# A minibinder against the DRBM domain of Anaplasma marginale ribonuclease 3

The surface covered by the binder was a stretch of β-sheet, with an adjoining loop and the edge of a helix, on the double-stranded RNA-binding (DRBM) domain of ribonuclease 3 from Anaplasma marginale. All structures and outcomes here were computed predictions, not laboratory measurements.

Target sequence: DPKTALQEWVQGRGWAMPLYKLVSKSGPEHKPVFAVEVSIQEHGNVLGTGSSKKLAEQEAAKLMLKKITE

Starting binder, 93 residues: SNEKEKRARELLEKMKKASDKEVREEIKKLSDERILNIITGLFIVAGKLEVSEEIAELLAEALKAYRKGDMKKARKALFKASKALAEQMKKQQ

Co-folded model of the target and the binder:
Amino acid sequence: DPKTALQEWVQGRGWAMPLYKLVSKSGPEHKPVFAVEVSIQEHGNVLGTGSSKKLAEQEAAKLMLKKITE
Amino acid sequence: SNEKEKRARELLEKMKKASDKEVREEIKKLSDERILNIITGLFIVAGKLEVSEEIAELLAEALKAYRKGDMKKARKALFKASKALAEQMKKQQ
């Protein structure tokens, strides 16, 4: 689970906890697009999307892990 | 995010007034970081409206291309999404 992996990674380094914010739910009712931004103080933010809030959060966490581990 | 929405709305206003060529050149000159911020702001604006499926798909395409590093495709999709959104907003006034 990428949200758990991200949390463990930042905790191991003493960084601030990741914060998730629902930016929007857009598109037609039968095909919504959820956009979620994850932020870590002093380490930036990324945007993830998905067909549900949960999926968008998972994508955002995955992208943040890629960003901070590169 | 209020700042990202502001920047996106500024682009949308320019889309209404400037030629397509001028807007494409402006988007071409933006840094990759600025492109992501504008995409995020457009998602915020789209969430406050009942946007067409086409607009939602173009925004998703822009973000997907951005994450793959295909910045030419990301900028192209951003332009198309912005133009379509600006047109929808004009009709809703």

The starting design could not be placed on the target with confidence. Each mutant was made from, and compared with, the best design so far, called the parent.

## Helix 4 and the target backbone

When introduced into the starting binder, Arg67→Asn greatly improved predicted binding. The binder now took up a defined position, with Asn67, on helix 4, hydrogen bonding to the backbone of target Leu47 and resting against target Leu63. A short, neutral amide is well suited to pairing with exposed strand backbone, and it probably fitted where the long, charged arginine could not. This mutant became the parent.

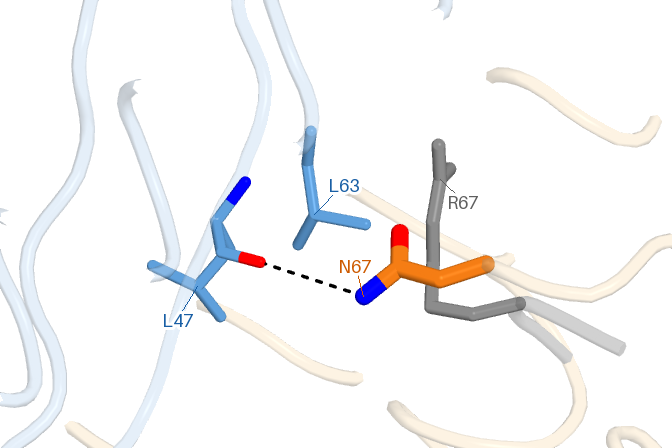
Arg67→Asn, with the old side chain in gray, the new one in orange, and target Leu47 and Leu63 in blue. Here and below, any dashes link polar atoms that lie close in one sampled model; only those that persist from model to model count as bonds in the text.

## Helices 1 and 3 and the face of the sheet

Leu11→Ile + Ile38→Met was neutral for predicted binding. Neither position, on helices 1 and 3 respectively, was in consistent contact with the target before or after. Binder Thr40 lost its packing against target Leu47 at no evident cost, and the parent was kept.

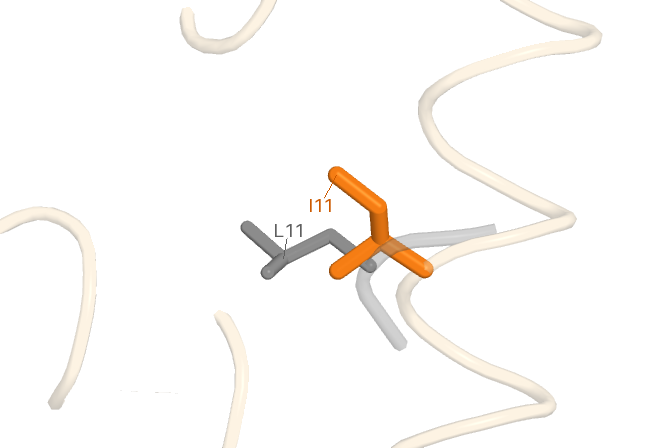
Leu11→Ile, with no target residue near enough to be drawn.

Following Lys4→Arg + Leu36→Gln, modelled binding was enhanced. Arg4, on helix 1, kept the salt bridge that lysine had made with target Glu37. On helix 3, Leu36 had grazed target Asn45 and Leu47, whereas Gln36 grazed only Asn45. Binder Ala56 gained contact with target Val33, and binder Thr40 lost contact with Leu47. Arginine may have paired better with the carboxylate, or glutamine may have suited its polar neighbour, but their effects were not separated. Both were carried forward.

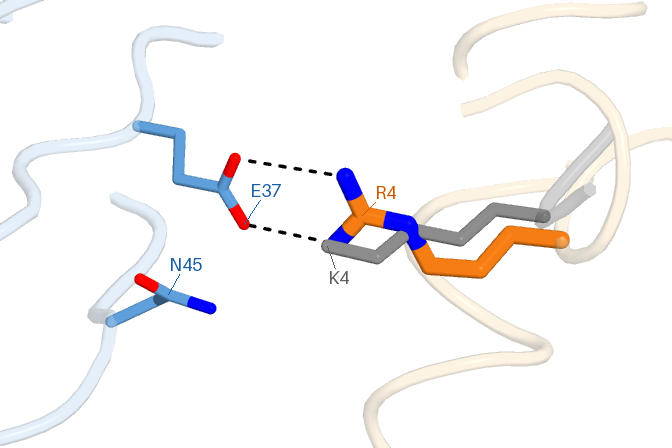
Lys4→Arg, shown with target Glu37 and Asn45.

In the Ile44→Met mutant, the binder's predicted hold on the target was essentially unchanged. Both side chains lay against target Val23 from helix 3, suggesting that this hydrophobic contact accepted a branched or an unbranched partner. The parent was retained.

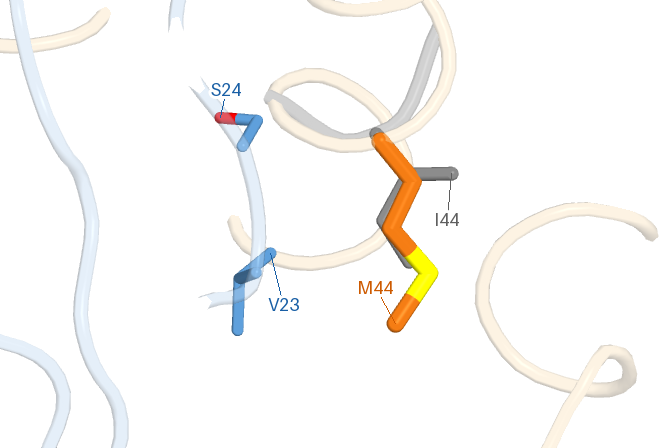
Ile44→Met, shown with target Val23 and Ser24.

Introducing Glu33→Lys had no appreciable effect on computed binding. The glutamate, on helix 3, had made no lasting contact, and the lysine only brushed target Asn45. The charge reversal seemed too peripheral to matter and was not kept.

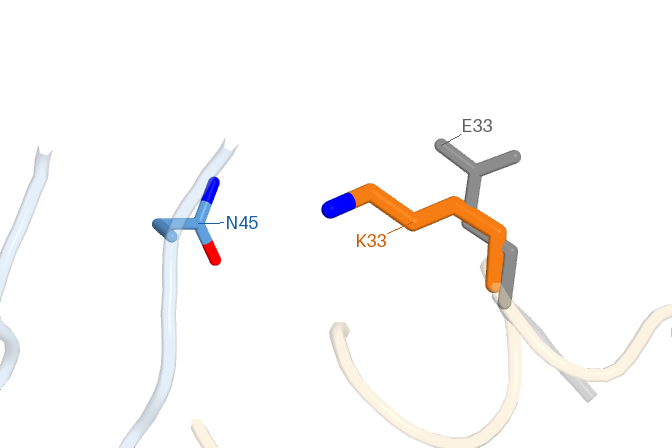
Glu33→Lys, shown with target Asn45.

Ile44→Val + Ala46→Glu, both on helix 3, was predicted to be neutral for binding. The smaller valine only skimmed target Val23 and Ser24, where isoleucine had sat against Val23. Glu46, like the alanine before it, made glancing contact with target Ser26, and binder Ala56 came away from target Val33. The looser packing was apparently tolerated, but neither substitution was adopted.

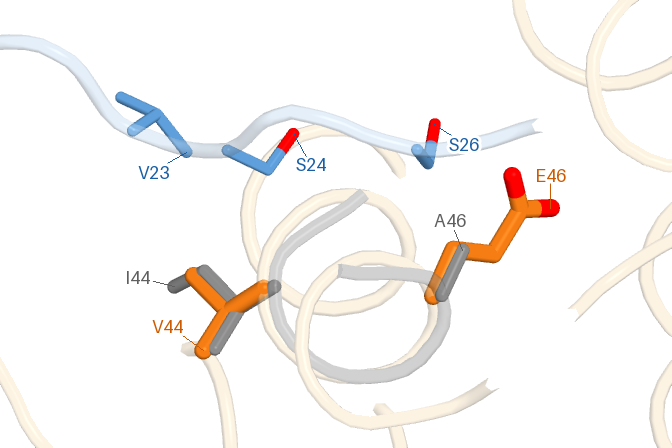
Ile44→Val + Ala46→Glu, shown with target Val23, Ser24 and Ser26.

## The patch around target Leu47 and Thr49

Following Phe43→Leu + Leu63→Val, predicted binding was about the same. Phe43, on helix 3, had covered target Ala35, Leu47 and Thr49. Leucine no longer reached Thr49, but kept the other contacts and the backbone hydrogen bond to target Ser24. On helix 4, binder Leu63 had lain against target Leu47 and Gly48, while valine met Leu47 and Thr49. Binder Ile44 also lost its packing with target Val23. Gains and losses may have cancelled, and the parent stayed.

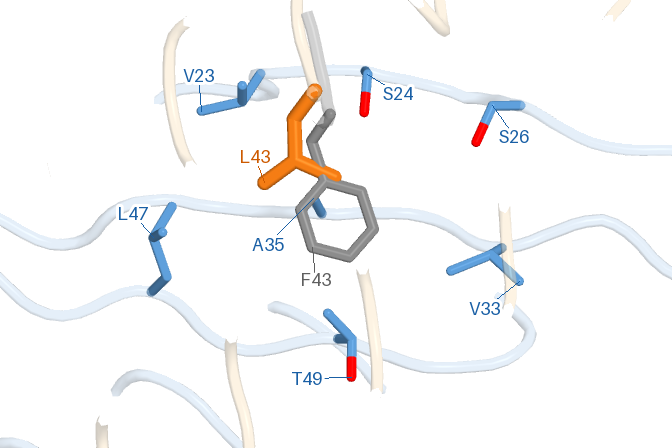
Phe43→Leu, shown with target residues including Ser24, Ala35, Leu47 and Thr49.

In the Ile44→Met + Leu63→Thr mutant, the binder's modelled hold was stronger. Met44 kept the contact with target Val23, Thr63 exchanged target Gly48 for Thr49 while staying against Leu47, and binder Phe43 now also reached target Val33. Met44 alone had been neutral, which pointed to Thr63 or to the combination. Threonine may have suited this partly polar patch, although valine had met the same residues without a gain, so those contacts were not a full explanation. Both substitutions entered the parent.

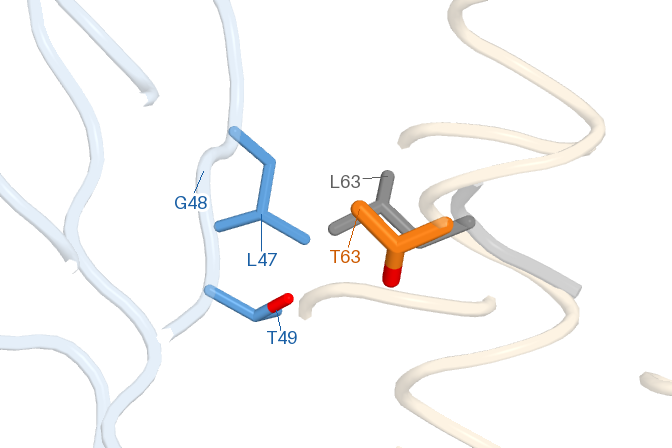
Leu63→Thr, shown with target Leu47, Gly48 and Thr49.

## Helix 1 and the polar rim

When introduced into this parent, Met15→Ala had little effect on predicted binding. Neither residue, on helix 1, engaged the target in a sustained way, so shortening the side chain removed nothing from the interface. It was not carried forward.

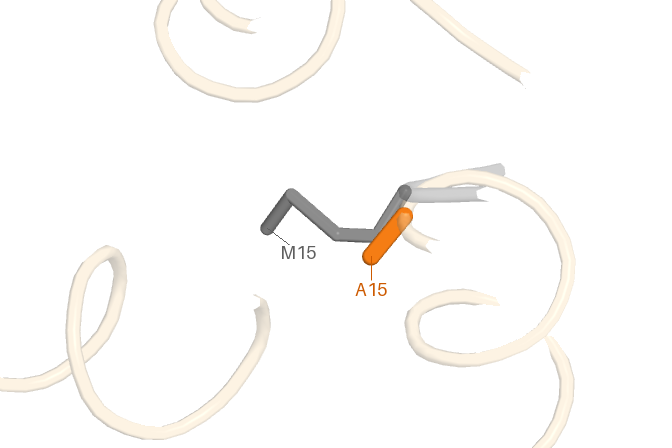
Met15→Ala, with no target residue within drawing range.

Arg4→His + Glu53→Lys was unfavorable for predicted binding. Arg4 had formed a salt bridge with target Glu37, despite lying near the like charge of target Lys21, whereas histidine made no stable contact. Glu53, on helix 4, had rested against Pro28 and Lys31 in the target loop and formed a salt bridge with the latter. Lys53 kept the proline contact but put a positive charge beside Lys31, which also lost its salt bridge to binder Glu57. Disrupted charge pairing was the likely cause, though the share of each substitution was unknown. The mutant was dropped.

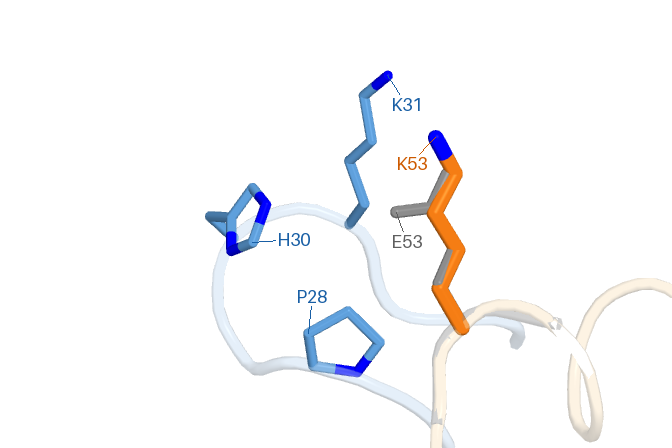
Glu53→Lys, shown with target Pro28, His30 and Lys31.

Following Lys16→Met + Glu33→Lys, computed binding was effectively unaltered. Position 16, on helix 1, had no regular target partner in either form. Lys33 again made light contact with target Asn45, while binder Gln36 lost the hydrogen bond to Asn45 that it made in the current parent. That bond appeared dispensable, and the parent was kept.

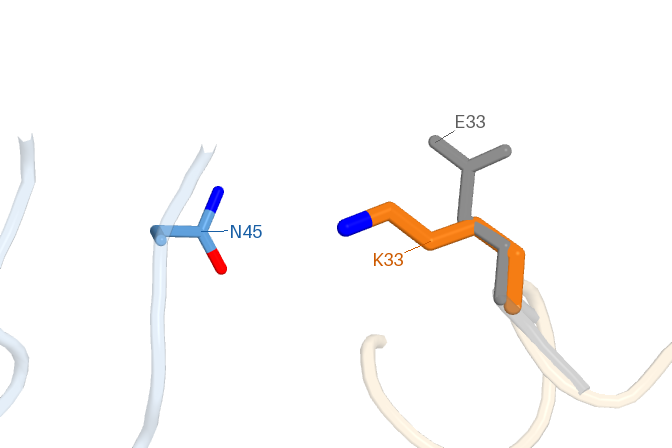
Glu33→Lys, shown beside target Asn45.

## The target strands at Ser24 and Leu47

In the Gly47→Glu + Asn67→Val mutant, the binder's predicted hold was far weaker. Binder Gly47, on helix 3, had only skimmed target Ser24, Lys25 and Ser26. Glutamate lay against Ser24 and hydrogen bonded to the Lys25 backbone, and binder Phe43 gained packing with Ser24 too. Val67 still met target Leu63, but its nonpolar side chain could not hydrogen bond to the backbone of target Leu47. Losing that bond was a plausible cause, although a cost of replacing the small glycine could not be excluded. Neither substitution was kept.

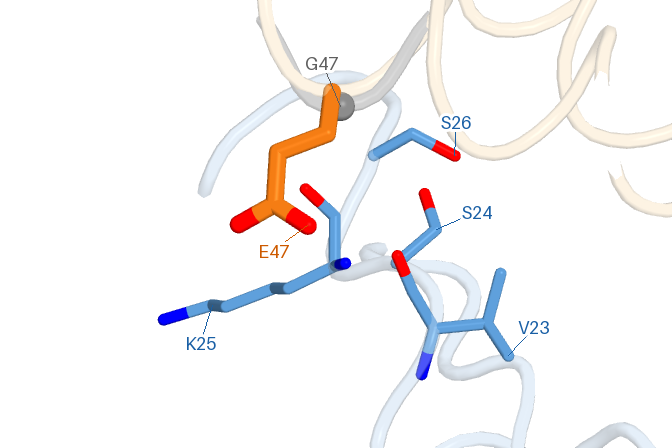
Gly47→Glu, shown with target Val23, Ser24, Lys25 and Ser26.

Introducing Phe43→Leu + Asn67→Arg severely impaired modelled binding. The parent had Phe43 spread across the sheet and Asn67 bonded to the target backbone, but the mutant could not be positioned reliably at all. Leu43 had been tolerated in an earlier pair, whereas Arg67 restored the residue of the similarly uncertain starting design, making arginine the likelier cause. The parent was retained.

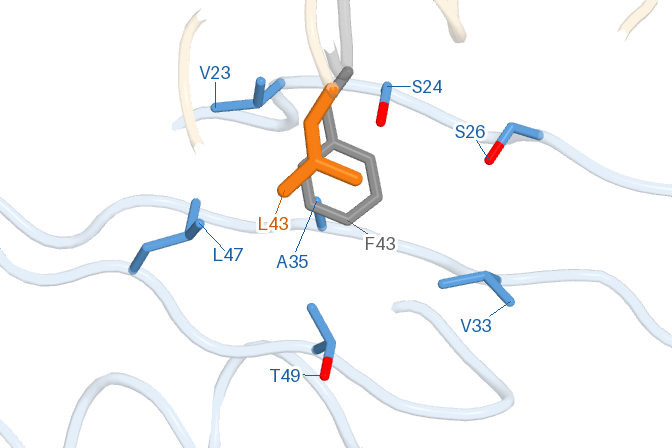
Phe43→Leu, shown with target residues including Val33, Ala35, Leu47 and Thr49.

## Outer positions and the flank of helix 3

Lys14→Leu + Ala77→Val was neutral for predicted binding. These positions, on helices 1 and 5, made no persistent target contact before or after, so the added hydrophobic surface presumably had nothing on the target to cover. The pair was not adopted.

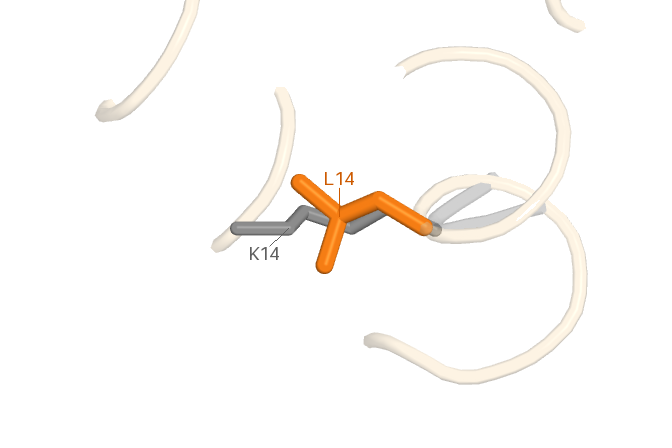
Lys14→Leu, with no target residue close enough to show.

Following Glu33→Lys alone, this time in the current parent, modelled binding was much the same. Unlike glutamate, the lysine hydrogen bonded to target Asn45, but binder Gln36 lost its own bond to that residue. One partner seemed simply to have replaced another, and Glu33 stayed.

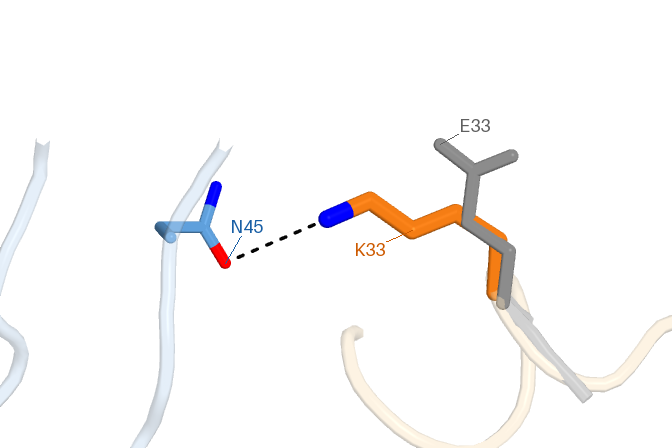
Glu33→Lys, with target Asn45 drawn alongside.

In the Arg34→Glu + Thr40→Ile mutant, the binder's expected hold was about unchanged. Both positions lay on helix 3, where residue 34 had no consistent target contact with either charge. Ile40 kept threonine's contact with target Val23 and added one with Leu47. The extra hydrophobic contact brought no evident benefit in this pair, and the parent was kept.

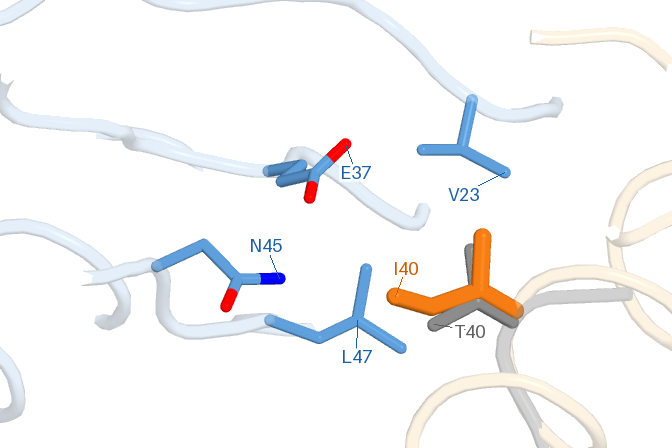
Thr40→Ile, shown with target Val23, Glu37, Asn45 and Leu47.

## The whole interface

The best design carried Lys4→Arg + Leu36→Gln + Ile44→Met + Leu63→Thr + Arg67→Asn. It had a confidently modelled interface and was predicted to bind far better than the start.

Final binder: SNEREKRARELLEKMKKASDKEVREEIKKLSDERIQNIITGLFMVAGKLEVSEEIAELLAEATKAYNKGDMKKARKALFKASKALAEQMKKQQ

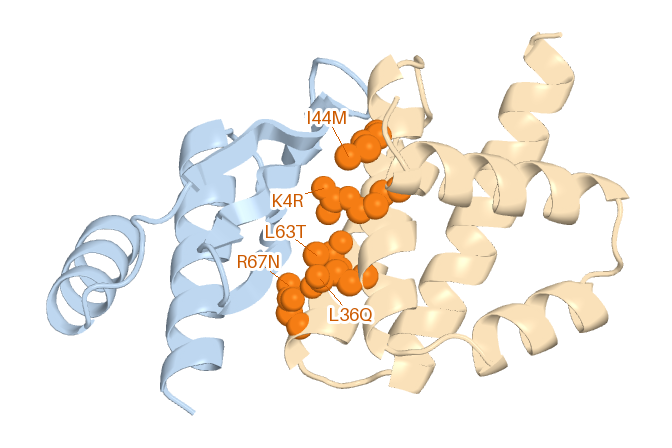
The final complex, with the target in pale blue, the binder in pale orange, and side chains that differ from the start as orange spheres.

The predictions most clearly favored asparagine at binder position 67, where its amide bonded to the backbone of target Leu47. Across the sheet they favored a largely hydrophobic face, with binder Phe43 over target Val33, Ala35, Leu47 and Thr49, binder Thr40 and Met44 against Val23, and binder Ala56 against Val33. This face tolerated several conservative substitutions and did best with a small threonine at position 63 together with Met44.

At the rim, the favored design matched the target's charges, with binder Arg4 opposite Glu37 and binder Glu53 and Glu57 opposite Lys31. Binder Gln36 offered a polar partner to target Asn45, and binder Val51 lay against target Ser26.

The predictions argued against arginine at position 67, and against the pairs Gly47→Glu + Asn67→Val and Arg4→His + Glu53→Lys, which removed the asparagine's hydrogen bond and the salt bridges respectively. Substitutions away from the interface offered no predicted gain.